Fitting a minibinder to a lipocalin-like protein

How do you hold on to a surface that is both acidic and greasy? This site on a lipocalin-like domain-containing protein from Flavobacteriaceae mixes glutamates and aspartates, which are costly to pull out of water, with valines and aromatic rings, which tend to favor burial. An 81-residue minibinder had to cope with both. All structures and effects described here were computed, not measured by experiment.

The target: MKKTLILILTFSPLTLLGQHLKCCETEKEVESYLSGKWKIKNSDSKTVYHYWFENGKGNLEDFEPVENGEEVIVEDDHSFVEIVKYENGFKLKYTYLYGNWISELKYLNSKKLILITDGKETEYYKIEE

The starting binder: SIVIPLSKFRALQRAVREELGVDLSDEELKDFIVLAKAVVTLANNGAEINIPKDTKAERVVDNALQRYGVEKLRELYAIVR

In silico complex, binder last:
């Protein structure tokens, strides 16, 4: 009876998938992939989240595209973003008007971003510039 | 930047008057919107919220926080989101 084969098959594929999902080894790689414009996946919101980095200092601005003339445009401050490396991944430290928070970088590639903040996952997709 | 249809901007201005008892000018309402967004953003991210009290909009937001909590500001902000 060869019950050992079934156990081996179920173990190996799951282990490989876990490693394949890790996007970045360095803070510079995170900067490169994170830079650009993102929208929340499966959301009706028009909000665009724009990250950019200047001399290692990160910025996040959220905005809505201006469409037509009977609109009021309100300018707000943006967040500062610091990428913090730890043994098995990265965190993003945000400094914003009147406060700050930390998000865990769960997934990042050229098209997809997943952040965990206060136990809640949010998925974003990258929009073309 | 936050893009708001004029009708929703006026609706929020009216709701602040009716629910918080304060008339805000257009410029003060813009400040209110920035502050309400900040409160909602910080609350959604589990952050501590500390609003200064230097401007009229700041005092209105801080008062609303103390009297009614974050949920009141979330409801008001939702008018323009």

In the starting model, the binder's N-terminal strand paired with the target strand carrying V72 and V74. Along the binder's second helix, K37 formed salt bridges with target D62 and D76, while L35, A38, T41, L42 and N45 met an aromatic patch made of target Y96, Y98 and W101. A script chose the mutations, each time altering the best binder design so far.

The thing to know about trial 1, I2M, is that it left the predicted interaction about the same. Like isoleucine, methionine in the binder's strand made a backbone hydrogen bond to target V74 and rested against target V74 and D76. The starting design stayed.

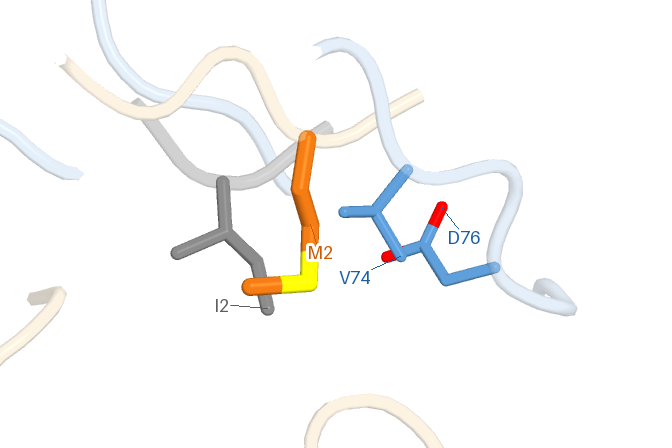
I2M beside target V74 and D76, with the old side chain in gray, the new one in orange and target residues in blue. Here and below, any dashes link polar atoms that lie close in one sampled model; the text follows the consensus of the predictions, so the two can differ.

If I had to sum up the prediction for trial 2, P5N, in a word, it'd be better. Proline in the strand had only grazed target E70 and E71, whereas asparagine hydrogen bonded to the backbone of target N68. Supplying a donor, which proline lacks, probably helped. Binder K37 also gained a bond to the backbone of target D62, though binder I33 lost touch with target V74. P5N was kept.

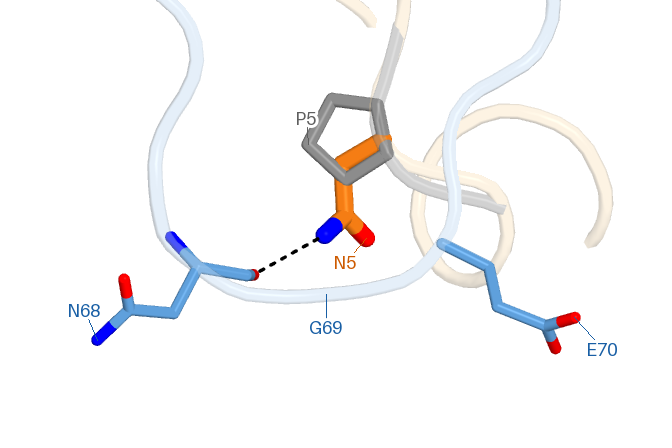
P5N near target N68, G69 and E70, with the old binder laid onto the new pose.

So, trial 3, P52K, versus the best design so far: they were predicted to bind about equally. Both side chains in this binder loop leaned on target Y98, lysine presumably through its hydrocarbon stem. Proline stayed.

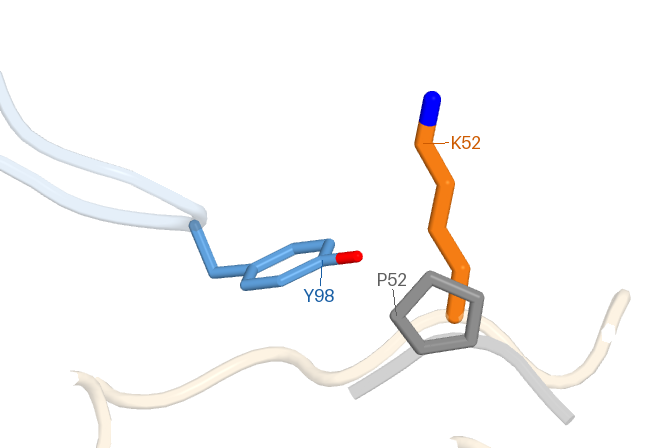
P52K beside target Y98.

Trial 4, L42I, weakened the modelled interaction. Leucine in the second helix touched target Y96, Y98, G99 and W101. Isoleucine missed W101, and binder I51 came away from target Y98. Branching closer to the backbone may have fitted these surroundings less well, and the mutation was dropped.

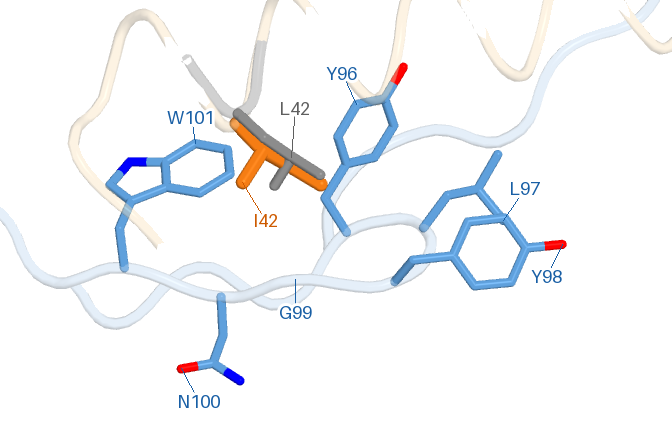
L42I with target residues Y96 through W101.

In brief, the prediction for trial 5, K37W+N50Y+R81K, was far worse. The variant could not be placed reliably on the target. Beforehand, binder K37 had formed salt bridges with target D62 and D76, and the terminal R81 with target E64, while loop residue N50 only brushed target Y98. Losing a positive charge between two aspartates is a plausible cause, but it was not tested alone. None was kept.

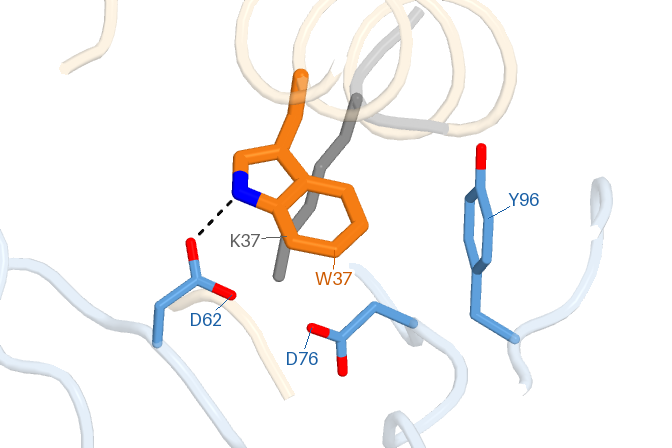
K37W with target D62, D76 and Y96.

Trial 6 set N50S against the best design so far, and predicted binding was about the same. Neither side chain in this loop did more than skim target Y98, so there was apparently little to lose. Asparagine stayed.

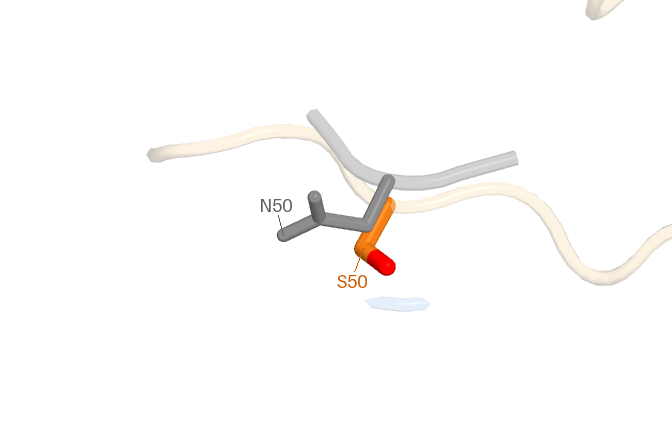
N50S, with no target residue close enough to be drawn.

The thing to know about trial 7, I2M+V34I, is that it strengthened the predicted interaction. Methionine again preserved the contacts at position 2. In the second helix, valine had touched target D76, and the larger isoleucine reached target V74 too, as did binder I4. Binder K37 lost its bond to the backbone of target D62, and binder L42 its contact with target Y96. Since I2M alone was neutral, the extra carbon at 34 probably mattered, by itself or together with methionine. Both were carried forward.

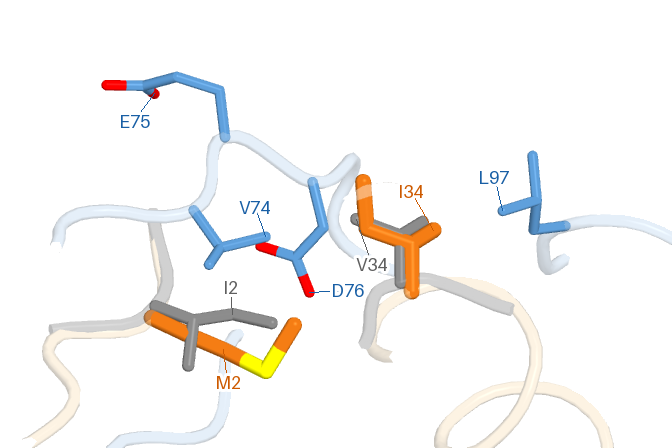
I2M+V34I with target V74, E75, D76 and L97.

One word for the computed outcome of trial 8, I4N+L42M, would be worse. Asparagine kept the strand's backbone bond to target V72 but gave up packing against target V74. Methionine at 42 held target Y98 but lost G99 and W101. Contacts shifted elsewhere too, and either loss of nonpolar packing could have been responsible. Both mutations were discarded.

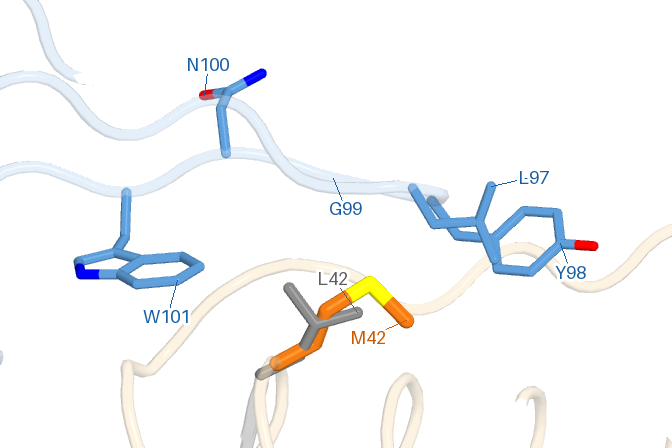
L42M with target residues L97 through W101.

So, trial 9, L35H, versus the best design so far: the variant was predicted to bind tighter. Leucine in the second helix had simply lain against target Y98. Histidine kept that contact and added a hydrogen bond, and binder A38 also settled against the tyrosine. A compact polar ring seems well suited to a partner that is both aromatic and polar. L35H was kept.

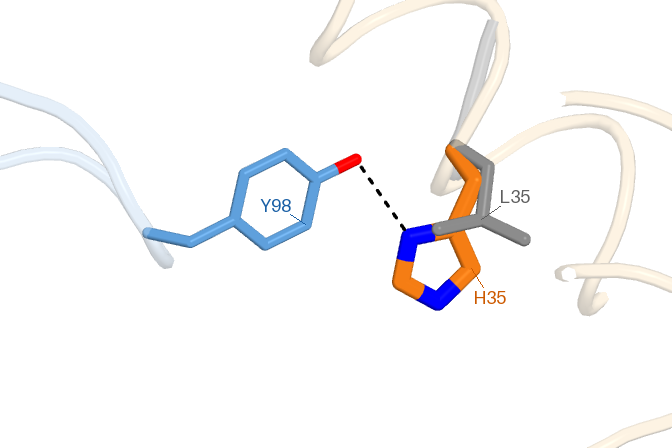
L35H beside target Y98.

Trial 10, F9L+H35Y, greatly weakened the modelled interaction. Leucine in the first helix still touched target V72. Tyrosine at 35 lay against target L97 and Y98 but lacked histidine's hydrogen bond, although binder E58 gained one to target Y98. The missing bond or the smaller side chain at 9 may have hurt, but the two cannot be separated. Neither mutation was retained.

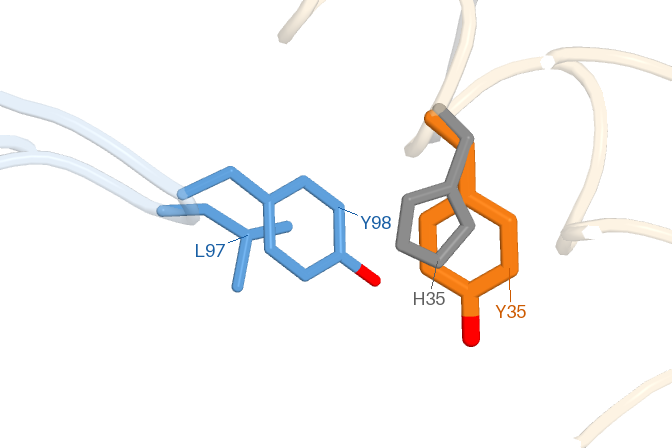
H35Y with target L97 and Y98.

If I had to sum up trial 11, A38E, it'd be far worse in the prediction. Alanine in the second helix had touched target Y98. Glutamate reached target Y96, L97 and Y98 and hydrogen bonded to that loop's backbone. Elsewhere, binder K8 lost a salt bridge with target E67, and binder R81 switched from target E64 to D62. The new contacts perhaps could not repay the cost of burying a larger, charged group. Alanine stayed.

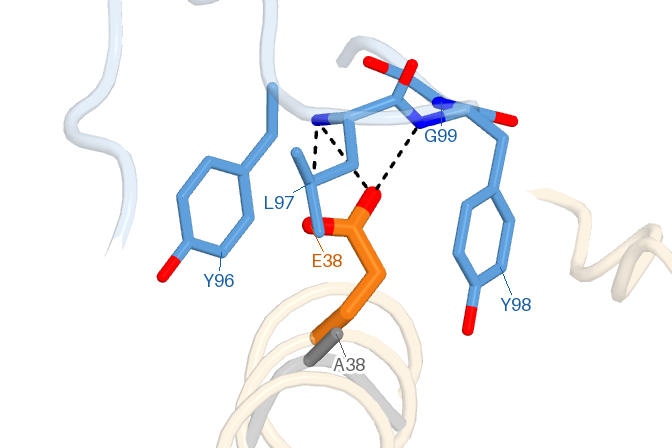
A38E with target Y96, L97, Y98 and G99.

Trial 12 compared L42G with the best design so far, and the variant was predicted to bind far more weakly. No dependable bound structure emerged. Glycine removed the side chain that had covered target Y98, G99 and W101, and it tends to loosen helices. In this sequence, apparently nothing compensated, and leucine stayed.

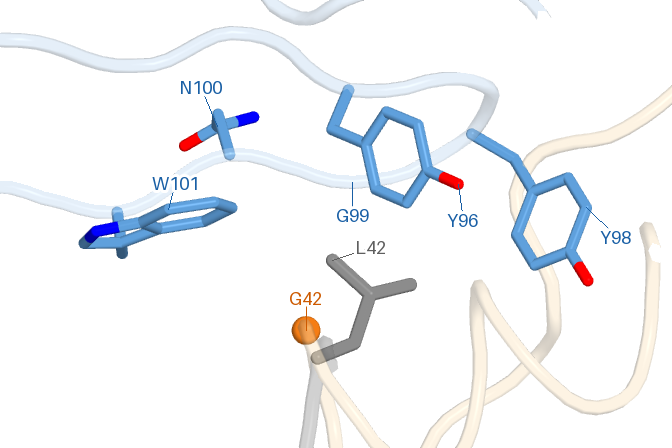
L42G near target Y96, Y98 and W101, with the variant laid onto the earlier design's pose.

The thing to know about trial 13, S1H+F9W+H35W, is that it weakened the predicted interaction. Histidine at the N-terminus rested on target I73 and E75, which serine had only grazed, and tryptophan at 9 reached target V74 as well as V72. Tryptophan at 35 touched target L97 and Y98 without histidine's hydrogen bond. Binder I4, L6 and A38 all lost packing, so the added bulk may have displaced its neighbors. All three were dropped.

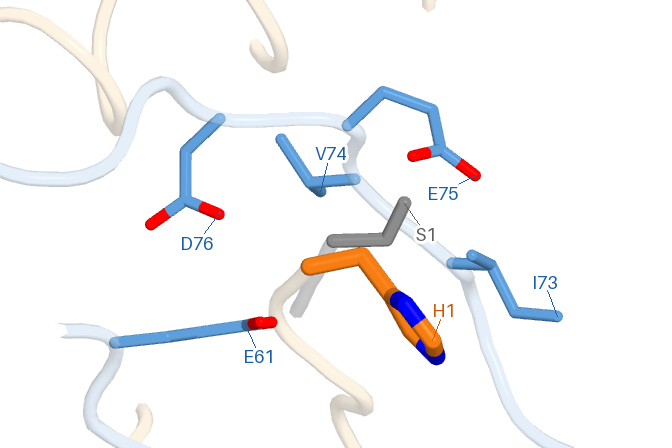
S1H with target E61 and I73 through D76.

In a word, the prediction for trial 14, V39M, was worse. Valine in the second helix hardly reached target Y98, while methionine made full contact. The contacts do not explain the result, and valine stayed.

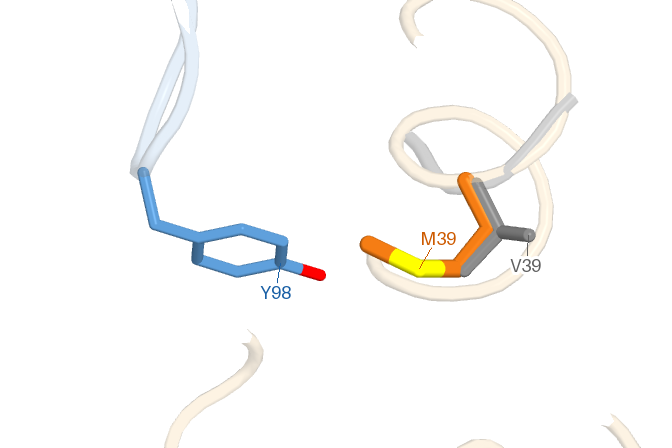
V39M beside target Y98.

So, trial 15, N44L, versus the best design so far: predicted binding was much the same. This second-helix asparagine had no lasting target contact, and leucine merely brushed target K120, suggesting a peripheral position. The mutation was not kept.

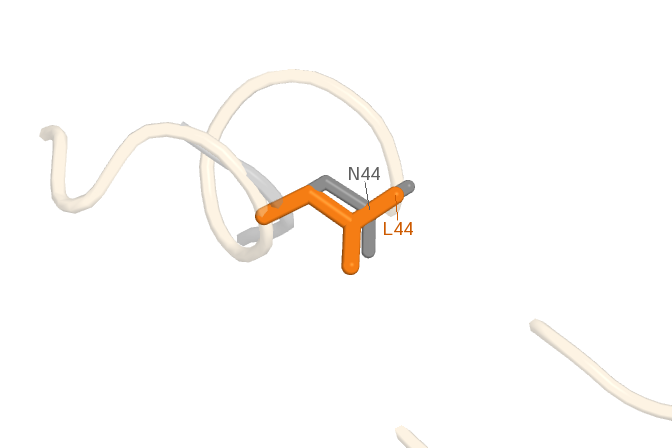
N44L, with no target residue near enough to be shown.

Trial 16, M2W+G46R, sharply weakened the computed interaction, leaving no trustworthy pose. Methionine had sat against target V74 and D76, and the loop glycine had just reached target D118. Tryptophan might have crowded the paired strands, or arginine might have strained the loop. Neither was carried forward.

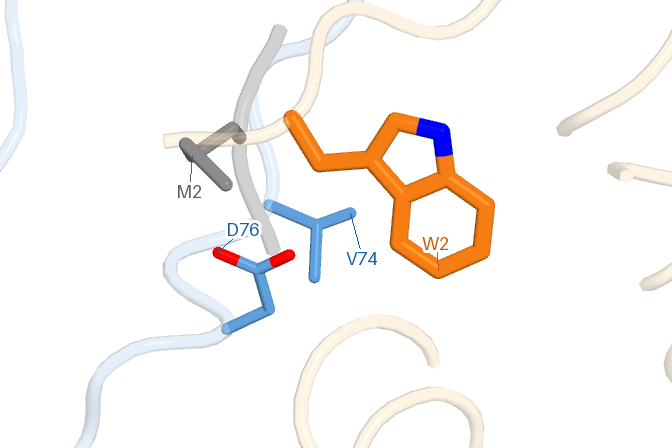
M2W with target V74 and D76.

If I had to sum up the prediction for trial 17, L42G+K53L+L65Y, in a word, it'd be better. Glycine gave up leucine's packing and barely met target Y96, but binder A38, V39 and A47 gained contacts with target L97, Y98 and Y96, respectively. Neither loop position 53 nor third-helix position 65 touched the target steadily, before or after. Since L42G alone had fared far worse, one or both companions changed its effect, perhaps by reshaping the binder so that other residues could close in. All three were kept.

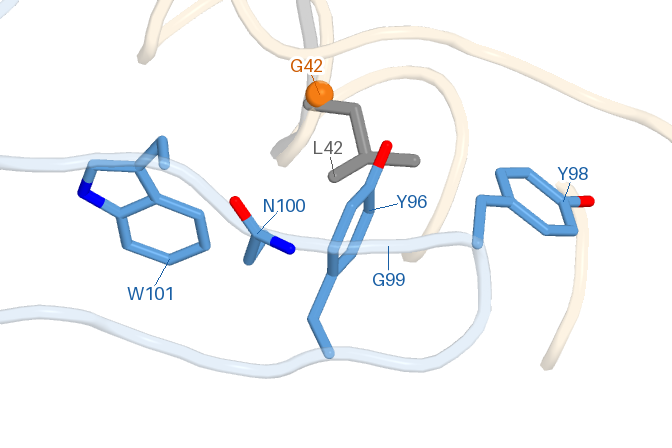
L42G with target Y96, Y98, G99, N100 and W101.

Trial 18 put F9Y+A38H against the best design so far, and the variant was predicted to bind more weakly. Tyrosine kept phenylalanine's contact with target V72. Histidine added packing on target Y96 and a hydrogen bond to target D76. As with A38E, extra bulk at 38 may have been unwelcome, though F9Y could share the blame. Both were dropped.

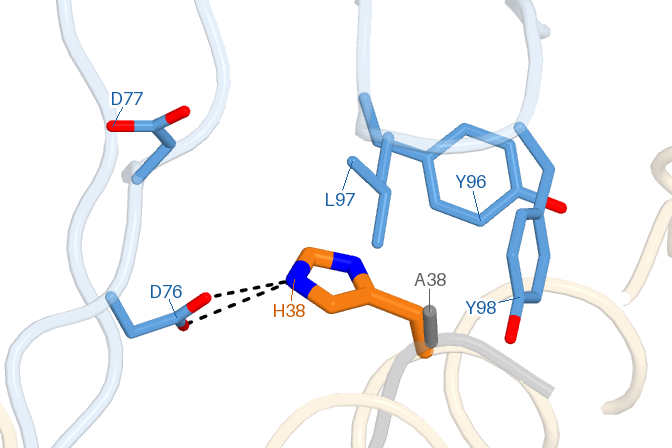
A38H with target D76, D77, Y96, L97 and Y98.

The best design overall came from trial 17. It carried I2M+P5N+V34I+L35H+L42G+K53L+L65Y and was predicted to bind far better than the start.

The final binder: SMVINLSKFRALQRAVREELGVDLSDEELKDFIIHAKAVVTGANNGAEINIPLDTKAERVVDNAYQRYGVEKLRELYAIVR

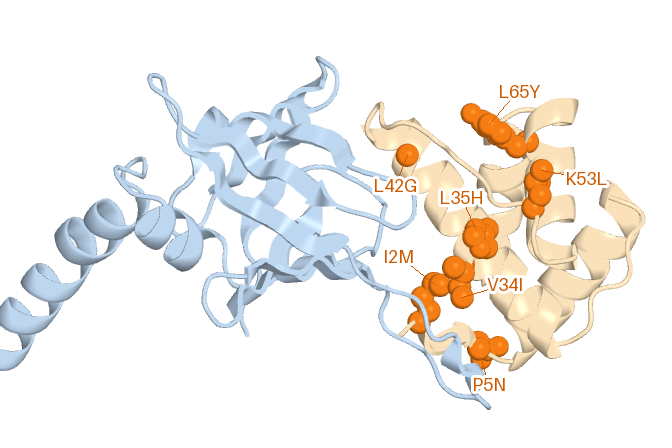
The final complex, with the target in pale blue, the binder in pale orange and side chains that differ from the start as orange spheres.

What did this target want? Along its strand, the predictions favored backbone pairing through binder positions 2, 4 and 6, with medium-sized nonpolar side chains at 2, 4 and 34 around target V74 and phenylalanine at 9 against target V72. They favored a hydrogen bond donor at binder position 5, and the best design retained positive charges at 37 and 81 facing the target's acids.

At the aromatic patch, the predictions favored a binder with histidine at 35, both packing and hydrogen bonding with target Y98, and small side chains at 38 and 39. They argued against enlarging those two, even when that added contacts. Bulkier aromatics at 2, 9, 35 and 37 also looked unpromising, though these were tried only in combinations. Position 42 depended on context: leucine beat isoleucine and glycine as single changes, and glycine was favored only alongside K53L+L65Y, away from the interface.